Designing a nanobody against a SocA-like Panacea domain

How does a binder cover greasy side chains while also satisfying the charges around them? That is the problem posed by this largely helical site on the antitoxin SocA-like Panacea domain-containing protein from Prevotellaceae. Its aromatic rings offer surface to bury, but they sit among acidic and basic groups that are costly to take out of water without a partner.

The target sequence: MPLSSVDFANQLRNMAYKRHSINLNKTQVNKLLFMCYGFYLAFYNQRLFHEPPKAWPYGPVFPNVYKQYSLFEVPIYIPEEKNKEFENDERAKGILTQVVDKYSHISAYDLSLWSHLPGGPWSQTVYGIKGDKNSGWNKEISDDLIKNYFAKE

The starting binder, a 125-residue nanobody: EVQLVESGGGLVQPGGSLRLSCAASGFTIDFSMMSWVRQAPGKGLEWIGRIIGEENISYNPSLKSLVTISRDNSKNTLYLQMNSLRAEDTATYYCAKREWVFDVSKGSLQPKYYWGQGTTVTVSS

Backbone model:
């Protein structure tokens, strides 16, 4: 069974808590998960999961993770089957571990600012090269824009 | 402490081949962004290529036919295979690790590089 964006979000929350005693808020989870998605594309040229990020006014978001808003105030629950599948995925586990260890201490505010930077994947989606006046919200942020950003020299 | 130690340099005749090694410690290369760079005597740095993770490899187009980057995760070692060497390939060869550091003052991810000491390759008759 492929793991969903929400499945990886819960693993990310669990890792931050277990490794660093950090309770990630919804904004941090979305932005750190966007980092995981981007690094995974750069490292492996594959999607971490099949739910691409969307361009919202808040920056890049995974809509299904965002919709779990009320569940961020409850204990983290990871079904045994899903945890086993995650633990067997060395690539995903490695990327999530790196992101948690390096960036889970960064504030939601600073992560949000980063996610809106000019020239980044969100900004290029929202403003576009051509037709910037018709960018619209909820557009998929393309894998190519994301991969190029995280793989850049 | 991140450390990179290059080896395998030396004197080689034109047309020859050489494999350089970069032994890494303090981190695992399979979750890292690594590069090979060279500097000919009296010249600036020339980027040779990079490897991101396991399979994402990119080369300087002018050197692509001459070089191959590979790694051995069990030895935590990065390799540079060079073939059909020419006098202009005489240089000190460095490996580098690139790390992304979140710079709060700039609100952005910024590169930080760790360099090895280099290994010298001389291509001469």
């Amino acid at each position: 069974m492929p793991l969903s964006s929400v499945d990886f979000a819960n693993q990310l929350r669990n890792m931050a808590y277990k490794r660093h005693s950090i309770n990630l808020n919804k904004t941090q989870v979305n932005k750190l998960l966007f980092m995981c998605y981007g690094f995974y594309l750069a490292f492996y040229n594959q999607r971490l999961f099949h739910e691409p990020p969307k361009a919202w006014p808040y920056g890049p978001v995974f809509p299904n993770v965002y919709k779990q808003y009320s569940l961020f105030e409850v204990p983290i629950y990871i079904p045994e089957e899903k945890n086993k599948e995650f633990e067997n995925d060395e690539r995903a586990k490695g990327i999530l571990t790196q992101v948690v260890d390096k960036y889970s201490h960064i504030s939601a505010y600073d992560l949000s600012l980063w996610s809106h930077l000019p020239g980044g994947p969100w900004s290029q989606t929202v403003y576009g090269i051509k037709g910037d006046k018709n960018s619209g919200w909820n557009k998929e942020i393309s894998d190519d824009l994301i991969k190029n950003y995280f793989a850049k020299e | 402490e991140v450390q990179l130690v290059e080896s395998g340099g030396g004197l080689v005749q034109p047309g020859g081949s050489l494999r350089l090694s970069c032994a890494a410690s303090g981190f695992t290369i399979d979750f890292s962004m690594m590069s090979w760079v060279r500097q000919a005597p009296g010249k600036g740095l020339e980027w040779i290529g990079r490897i991101i993770g396991e399979e994402n490899i990119s080369y300087n187009p002018s050197l692509k036919s001459l070089v191959t980057i590979s790694r051995d995760n069990s030895k935590n070692t990065l390799y540079l295979q060079m073939n059909s060497l020419r006098a202009e390939d005489t240089a000190t060869y460095y490996c580098a690790k690139r790390e992304w550091v979140f710079d709060v003052s700039k609100g952005s991810l910024q590169p930080k590089y760790y360099w090895g000491q280099g290994t010298t390759v001389t291509v001469s008759s």

Residues are numbered sequentially along each chain, not by an antibody scheme. All structures and binding effects here are computed, not measured. Each trial makes replacements in the binding loops (CDR1, CDR2 and CDR3) of the running best, and only improvements are carried forward.

Trial 1. E54D+F102M changes the binder's Glu54 in CDR2, which forms a salt bridge with target Arg91, and Phe102 in CDR3, which nestles among target Met35, Tyr103, Ile106, Asp110 and Trp114. Should this variant bind worse than the starting design? Prediction: Yes, far worse. No reliable bound arrangement emerges. A shorter acid may struggle to reach the arginine, and methionine lacks the ring's flat face, but the two effects cannot be separated.

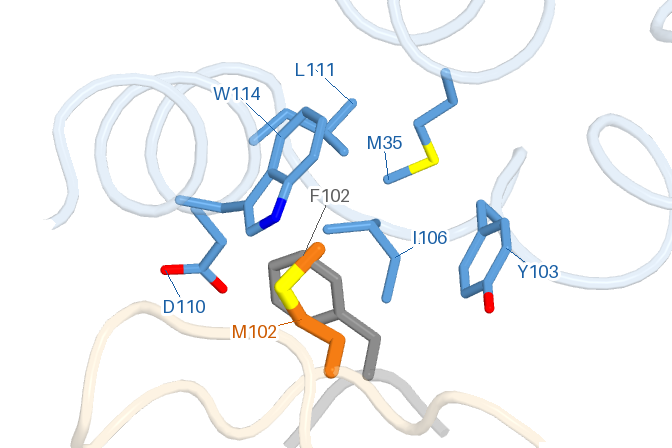
F102M beside target Met35, Tyr103, Ile106 and Trp114, with the old side chain gray, the new one orange and target residues blue. Each close-up shows one of several predicted models, with close polar atoms joined by dashes; the text counts only contacts that most of the models share.

Trial 2. In CDR1, Ser32 only grazes target Phe43, while Arg50 in CDR2 pairs with target Glu153 and hydrogen-bonds to the backbone of target Ala151. Is binding preserved in S32N+R50P? Prediction: No, it is greatly reduced. The binder cannot be placed with confidence. Proline removes the charge and constrains the backbone, a plausible cause, though Asn32 may contribute.

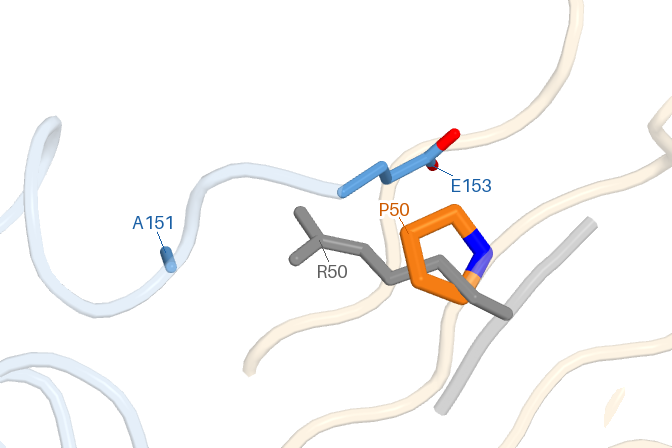
R50P beside target Ala151 and Glu153.

Trial 3. Gly107 in CDR3 makes only glancing contact with target Trp114 and Leu117. Is G107A likely to make the binder stickier? Prediction: Yes, likely stickier. Ala107 rests against target Leu113. Its methyl group probably buries a little more nonpolar surface and may also steady the loop. G107A enters the running best.

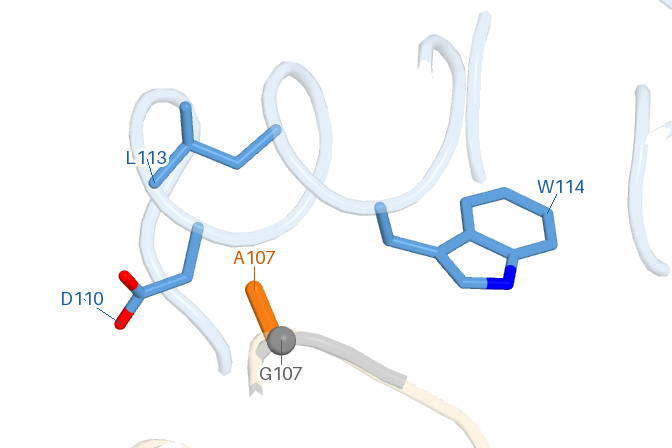
G107A beside target Asp110, Leu113 and Trp114.

Trial 4. Met33 in CDR1 lies against target Phe39 and Phe43. Should M33W bind worse than the running best? Prediction: No, about the same. Trp33 instead contacts target Ala151, Lys152 and Glu153, and the backbone of binder Phe31 gains a hydrogen bond to target Gln98. One patch seems to be traded for another of similar worth, and Met33 stays.

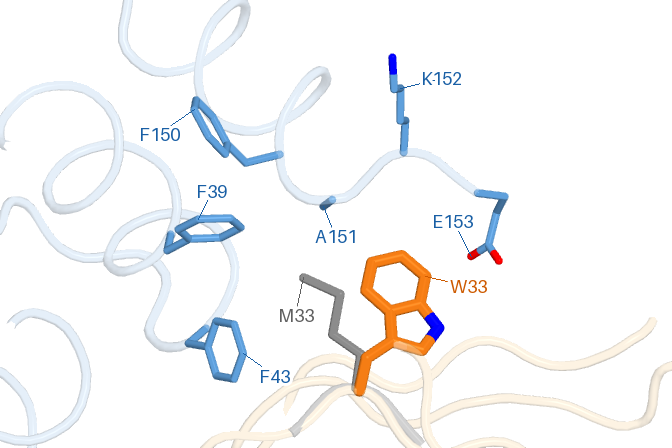
M33W among target Phe39, Phe43, Ala151, Lys152 and Glu153.

Trial 5. Asp30 in CDR1 skims target Phe43 and Tyr44, and Asn56 in CDR2 hydrogen-bonds to the backbone of target Ala42. Is binding preserved in D30V+N56L? Prediction: No, it is reduced. Val30 remains peripheral, while Leu56 touches target Ala42 but cannot supply the hydrogen bond. That loss may explain the decline, even though binder Phe31 gains a backbone bond to target Gln98.

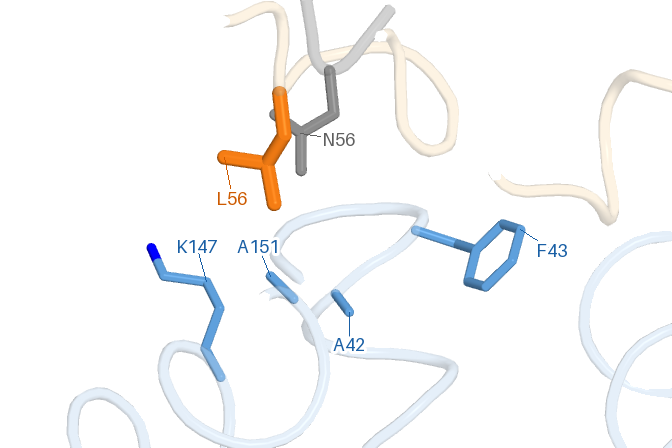
N56L beside target Ala42, Phe43, Lys147 and Ala151.

Trial 6. In CDR3, Val104 brushes target Asp110, and Ser108 brushes target Trp114 and Leu117. Is V104S+S108A likely to make the binder stickier? Prediction: No, likely unchanged. Both new side chains stay at the fringe, where they presumably bury too little to matter. Binder Phe102 loses its contact with target Met35, and the pair is not kept.

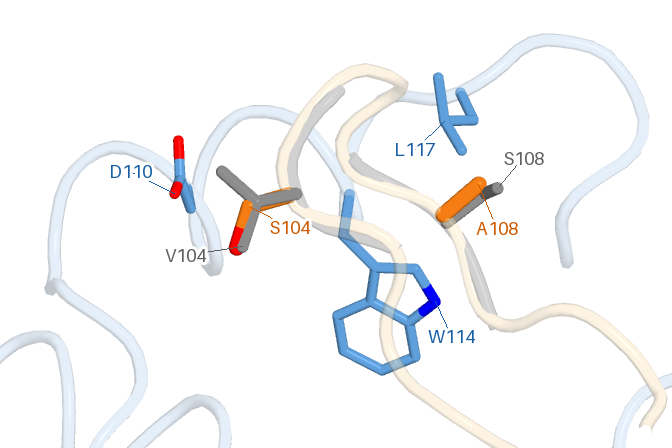
V104S+S108A near target Asp110, Trp114 and Leu117.

Trial 7. Ile52 in CDR2 sits against target Phe43 and Ala151, while binder Phe102 occupies the pocket around target Tyr103 and Trp114. Should I52W+F102V bind worse than the running best? Prediction: Yes, far worse. There is no trustworthy complex to inspect. Tryptophan might crowd one site and valine underfill the other, but this trial cannot apportion the blame.

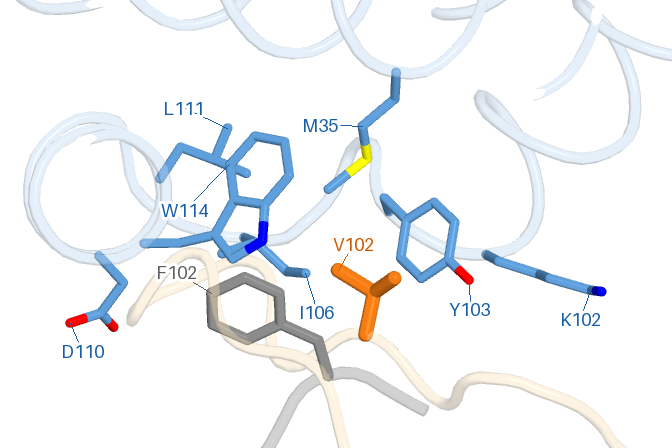
F102V laid onto the earlier design's pose, among target Met35, Tyr103, Ile106 and Trp114.

Trial 8. Binder Asn56 bonds to the backbone of target Ala42, and binder Val104 hardly reaches target Asp110. Is binding preserved in N56W+V104Y? Prediction: No, it is reduced. Trp56 meets target Lys147, Tyr104 meets target Ile106, and binder Phe31 gains a backbone bond to target Gln98. However, the Ala42 bond disappears, binder Met33 leaves target Phe39, and binder Phe102 leaves target Met35 and Tyr103. The bulky rings may gain edge contacts by unseating central ones.

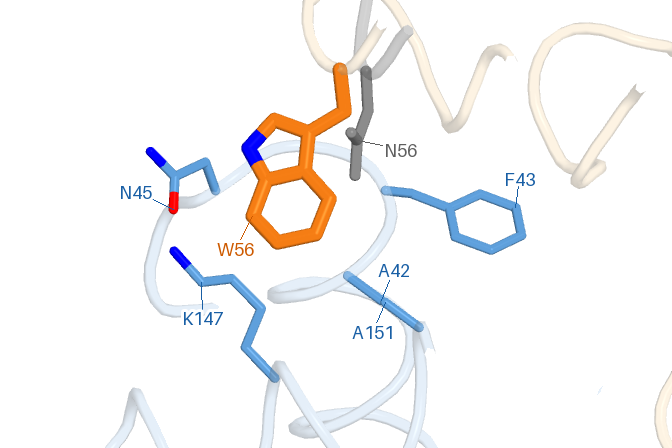
N56W beside target Ala42, Phe43, Asn45 and Lys147.

Trial 9. In CDR3, Arg98 hydrogen-bonds to the backbone of target Lys152 and Glu153. Nearby Trp100 leans on target Phe39 and Lys152, and its backbone bonds to target Tyr103. Is R98D+W100Y likely to make the binder stickier? Prediction: No, likely less sticky. Tyr100 keeps the tryptophan's contacts, whereas Asp98 finds no lasting partner. This points toward the charge reversal, since a short acid is poorly suited to the target's terminal glutamate.

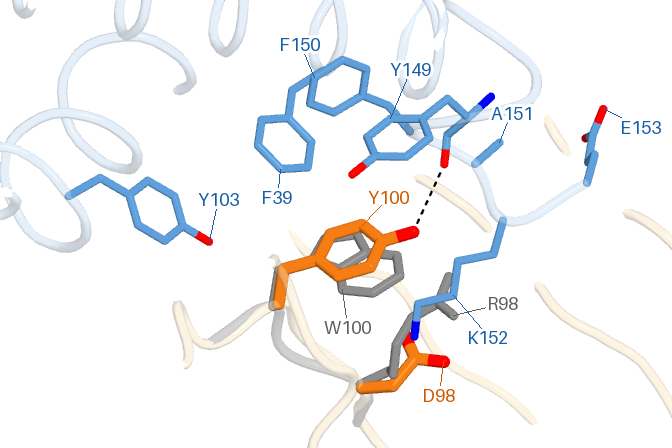
R98D+W100Y beside target Phe39, Tyr103, Lys152 and Glu153.

Trial 10. Binder Asp30 lies at the edge of target Phe43 and Tyr44, and binder Ile52 contacts target Phe43 and Ala151. Should D30A+I52M bind worse than the running best? Prediction: No, it should bind better. Met52 keeps both contacts and adds target Ala42, while Ala30 stays peripheral and binder Met33 slips off target Phe39 and Phe43. Flexible methionine may fit this patch better than branched isoleucine, though removing the acid could also help. Both replacements are carried forward.

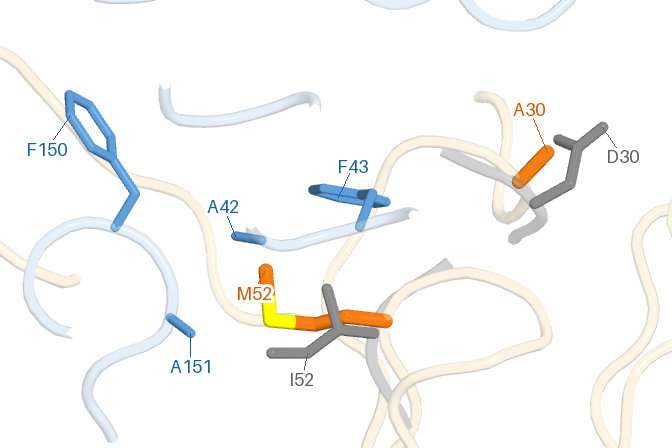
D30A+I52M with target Ala42, Phe43, Phe150 and Ala151.

Trial 11. In CDR3, Phe102 and Leu109 share target Met35, Tyr103 and Trp114, and the ring also reaches target Ile106 and Asp110. Is binding preserved in F102Y+L109M? Prediction: No, it is greatly reduced. Met109 retains the leucine's partners. Tyr102 hydrogen-bonds to target Asp110 but loses the shared ones, and binder Trp100 leaves target Lys152. The hydroxyl may draw the ring out of its nonpolar seat, although methionine's share is unknown.

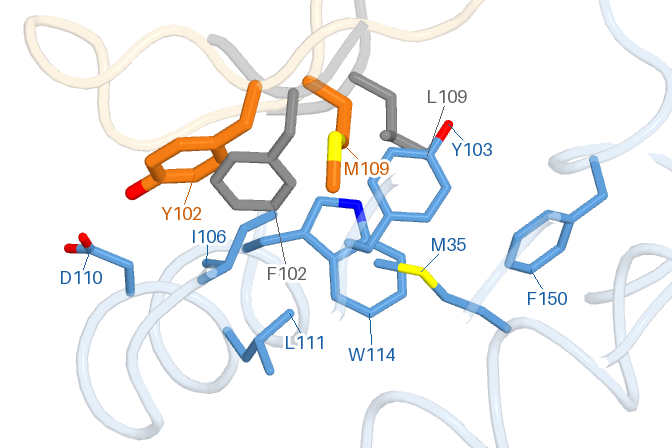
F102Y+L109M among target Met35, Tyr103, Ile106, Asp110 and Trp114.

Trial 12. Lys106 in CDR3 just reaches target Leu117, while binder Leu109 tucks against target Met35, Tyr103 and Trp114. Is K106L+L109Y likely to make the binder stickier? Prediction: No, likely far less sticky. Leu106 makes no stable contact, and Tyr109 keeps only target Trp114. The larger, more polar ring probably fits poorly where leucine sits.

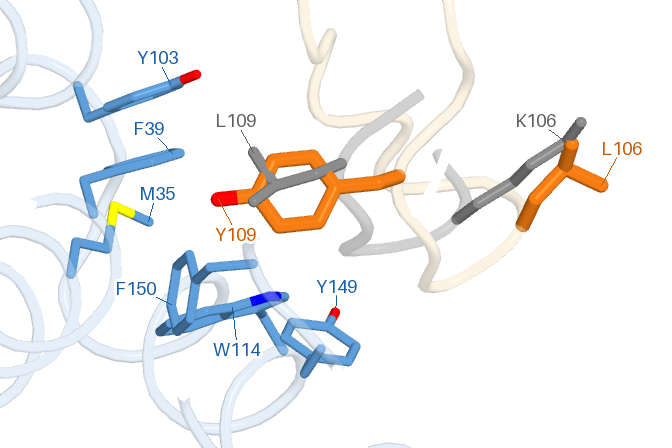
K106L+L109Y with target Met35, Phe39, Tyr103 and Trp114.

Trial 13. Binder Glu54 pairs with target Arg91, and binder Leu109 helps cover target Met35, Tyr103 and Trp114. Should E54R+L109V bind worse than the running best? Prediction: Yes, far worse. No convincing binding mode appears, so only general chemistry can suggest why. Arginine would face another positive charge, and valine may be too short to replace leucine.

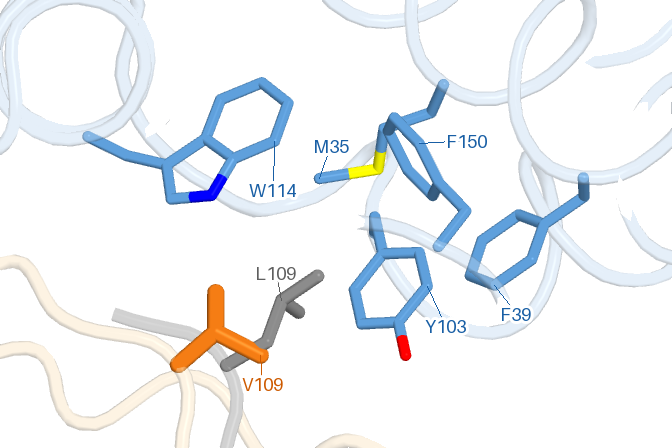
L109V among target Met35, Phe39, Tyr103, Trp114 and Phe150.

Trial 14. Gly53 in CDR2 lightly touches target Phe43 and Tyr44. Is binding preserved in G53F? Prediction: No, it is greatly reduced. Phe53 settles against both rings, and binder Phe31 gains a backbone bond to target Gln98. But binder Met52 loses target Ala42, and binder Glu54 loses its salt bridge to target Arg91. Glycine's small size or backbone freedom probably lets its neighbours reach their partners.

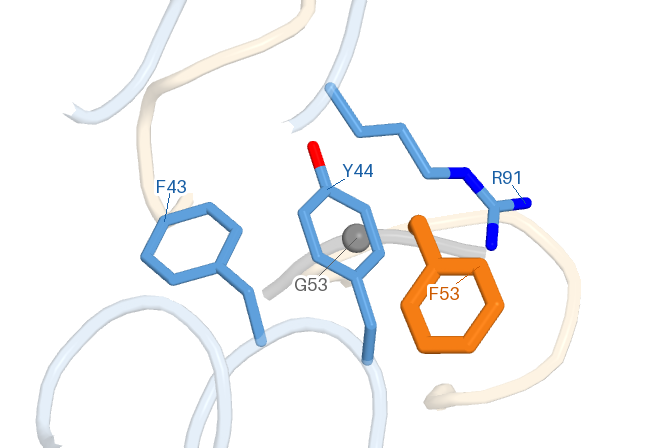
G53F beside target Phe43, Tyr44 and Arg91.

Trial 15. Binder Met33 now only skirts target Phe43 and Ala151 through Glu153, while binder Trp100 rests on target Phe39 and Lys152. Is M33R+W100L likely to make the binder stickier? Prediction: Yes, likely stickier. Arg33 forms a salt bridge with target Glu153 and hydrogen-bonds to the backbone of target Ala151. Leu100 gives up target Lys152 but keeps Phe39 and its backbone bond to target Tyr103, while binder Arg98 eases off Glu153. The new polar contacts plausibly outweigh the lost packing, though neither replacement is tested alone. Both are carried forward.

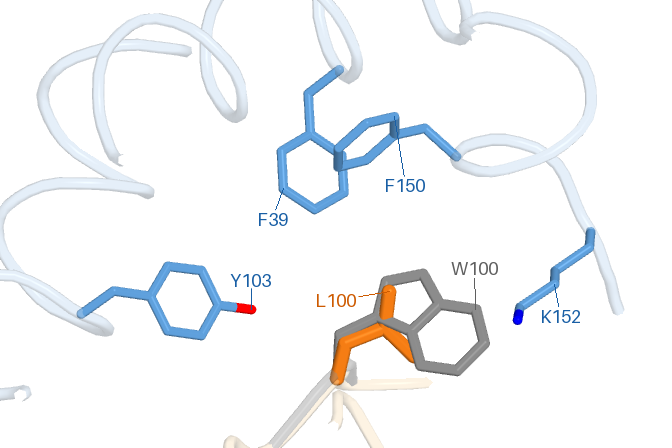
W100L beside target Phe39, Tyr103, Phe150 and Lys152.

Trial 16. Binder Phe102 now contacts target Met35, Tyr103, Ile106, Asp110, Leu111 and Trp114. Should F102V alone bind worse than the running best? Prediction: Yes, far worse. Val102 falls short of target Ile106, Asp110 and Leu111. Binder Leu100 also loses target Phe39, and binder Leu109 loses target Met35 and Tyr103. New contacts, including a salt bridge from binder Glu99 to target Lys102, do not compensate. The ring appears both to fill the pocket and to position its loop.

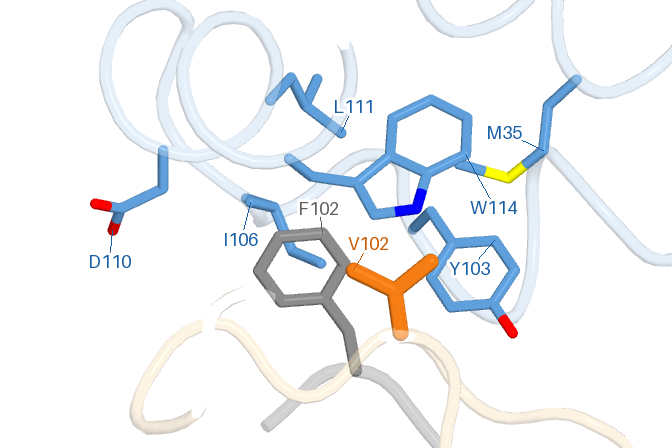
F102V among target Met35, Tyr103, Ile106, Asp110, Leu111 and Trp114.

Trial 17. Binder Met52 covers target Ala42, Phe43 and Ala151. Is binding preserved in M52F? Prediction: Yes, essentially preserved. Phe52 covers the same residues, and binder Glu54 and Asn56 gain hydrogen bonds to the backbone of target Phe43. The contacts do not explain why these bring no net gain. Met52 stays.

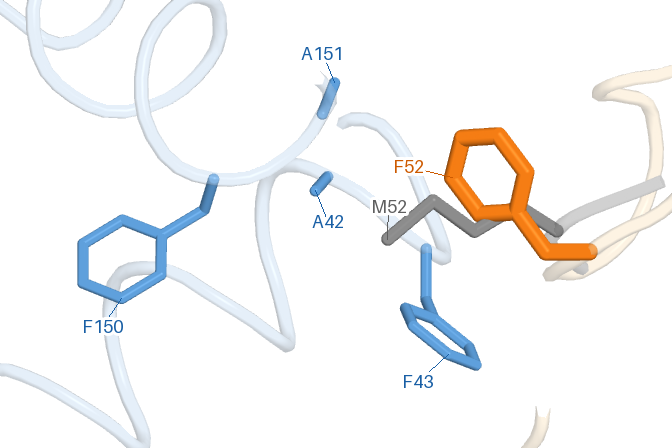
M52F beside target Ala42, Phe43, Phe150 and Ala151.

The overall best design carries D30A+M33R+I52M+W100L+G107A. It is predicted to bind far better than the start, and its interface is modelled with confidence.

Its sequence: EVQLVESGGGLVQPGGSLRLSCAASGFTIAFSRMSWVRQAPGKGLEWIGRIMGEENISYNPSLKSLVTISRDNSKNTLYLQMNSLRAEDTATYYCAKRELVFDVSKASLQPKYYWGQGTTVTVSS

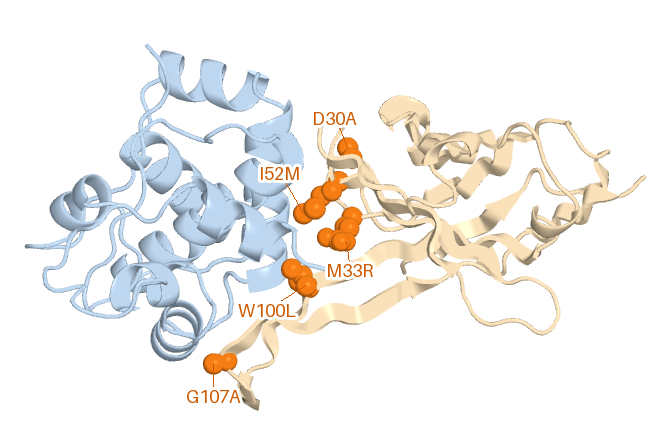
The whole final complex, with the target pale blue, the binder pale orange and the side chains that differ from the start as orange spheres.

What does this target want from a binder? The predictions favor a closely fitted nonpolar core in CDR3. Binder Phe102 has the clearest support, filling the pocket around target Tyr103 and Trp114 with binder Leu109 beside it. Leucine at binder position 100 is enough to cover target Phe39, and alanine at 107 adds a useful contact with target Leu113. In CDR2, methionine or phenylalanine at 52 suits the patch formed by target Ala42, Phe43 and Ala151.

Around that core, the predictions favor matched charges and hydrogen bonds to the target's backbone. Binder Arg33, Arg50 and Arg98 engage the target's tail from Ala151 to Glu153, binder Glu54 and Glu55 pair with target Arg91, and binder Asn56 bonds to target Ala42.

They disfavor shrinking binder Phe102 to valine or replacing Gly53 with a large ring. Paired replacements also argue, less directly, against a hydroxyl on binder residue 102, tyrosine or valine at 109, hydrophobic side chains at 56, and removing or reversing the matched charges. Extra contact is not expected to help when it displaces neighbours that already fit.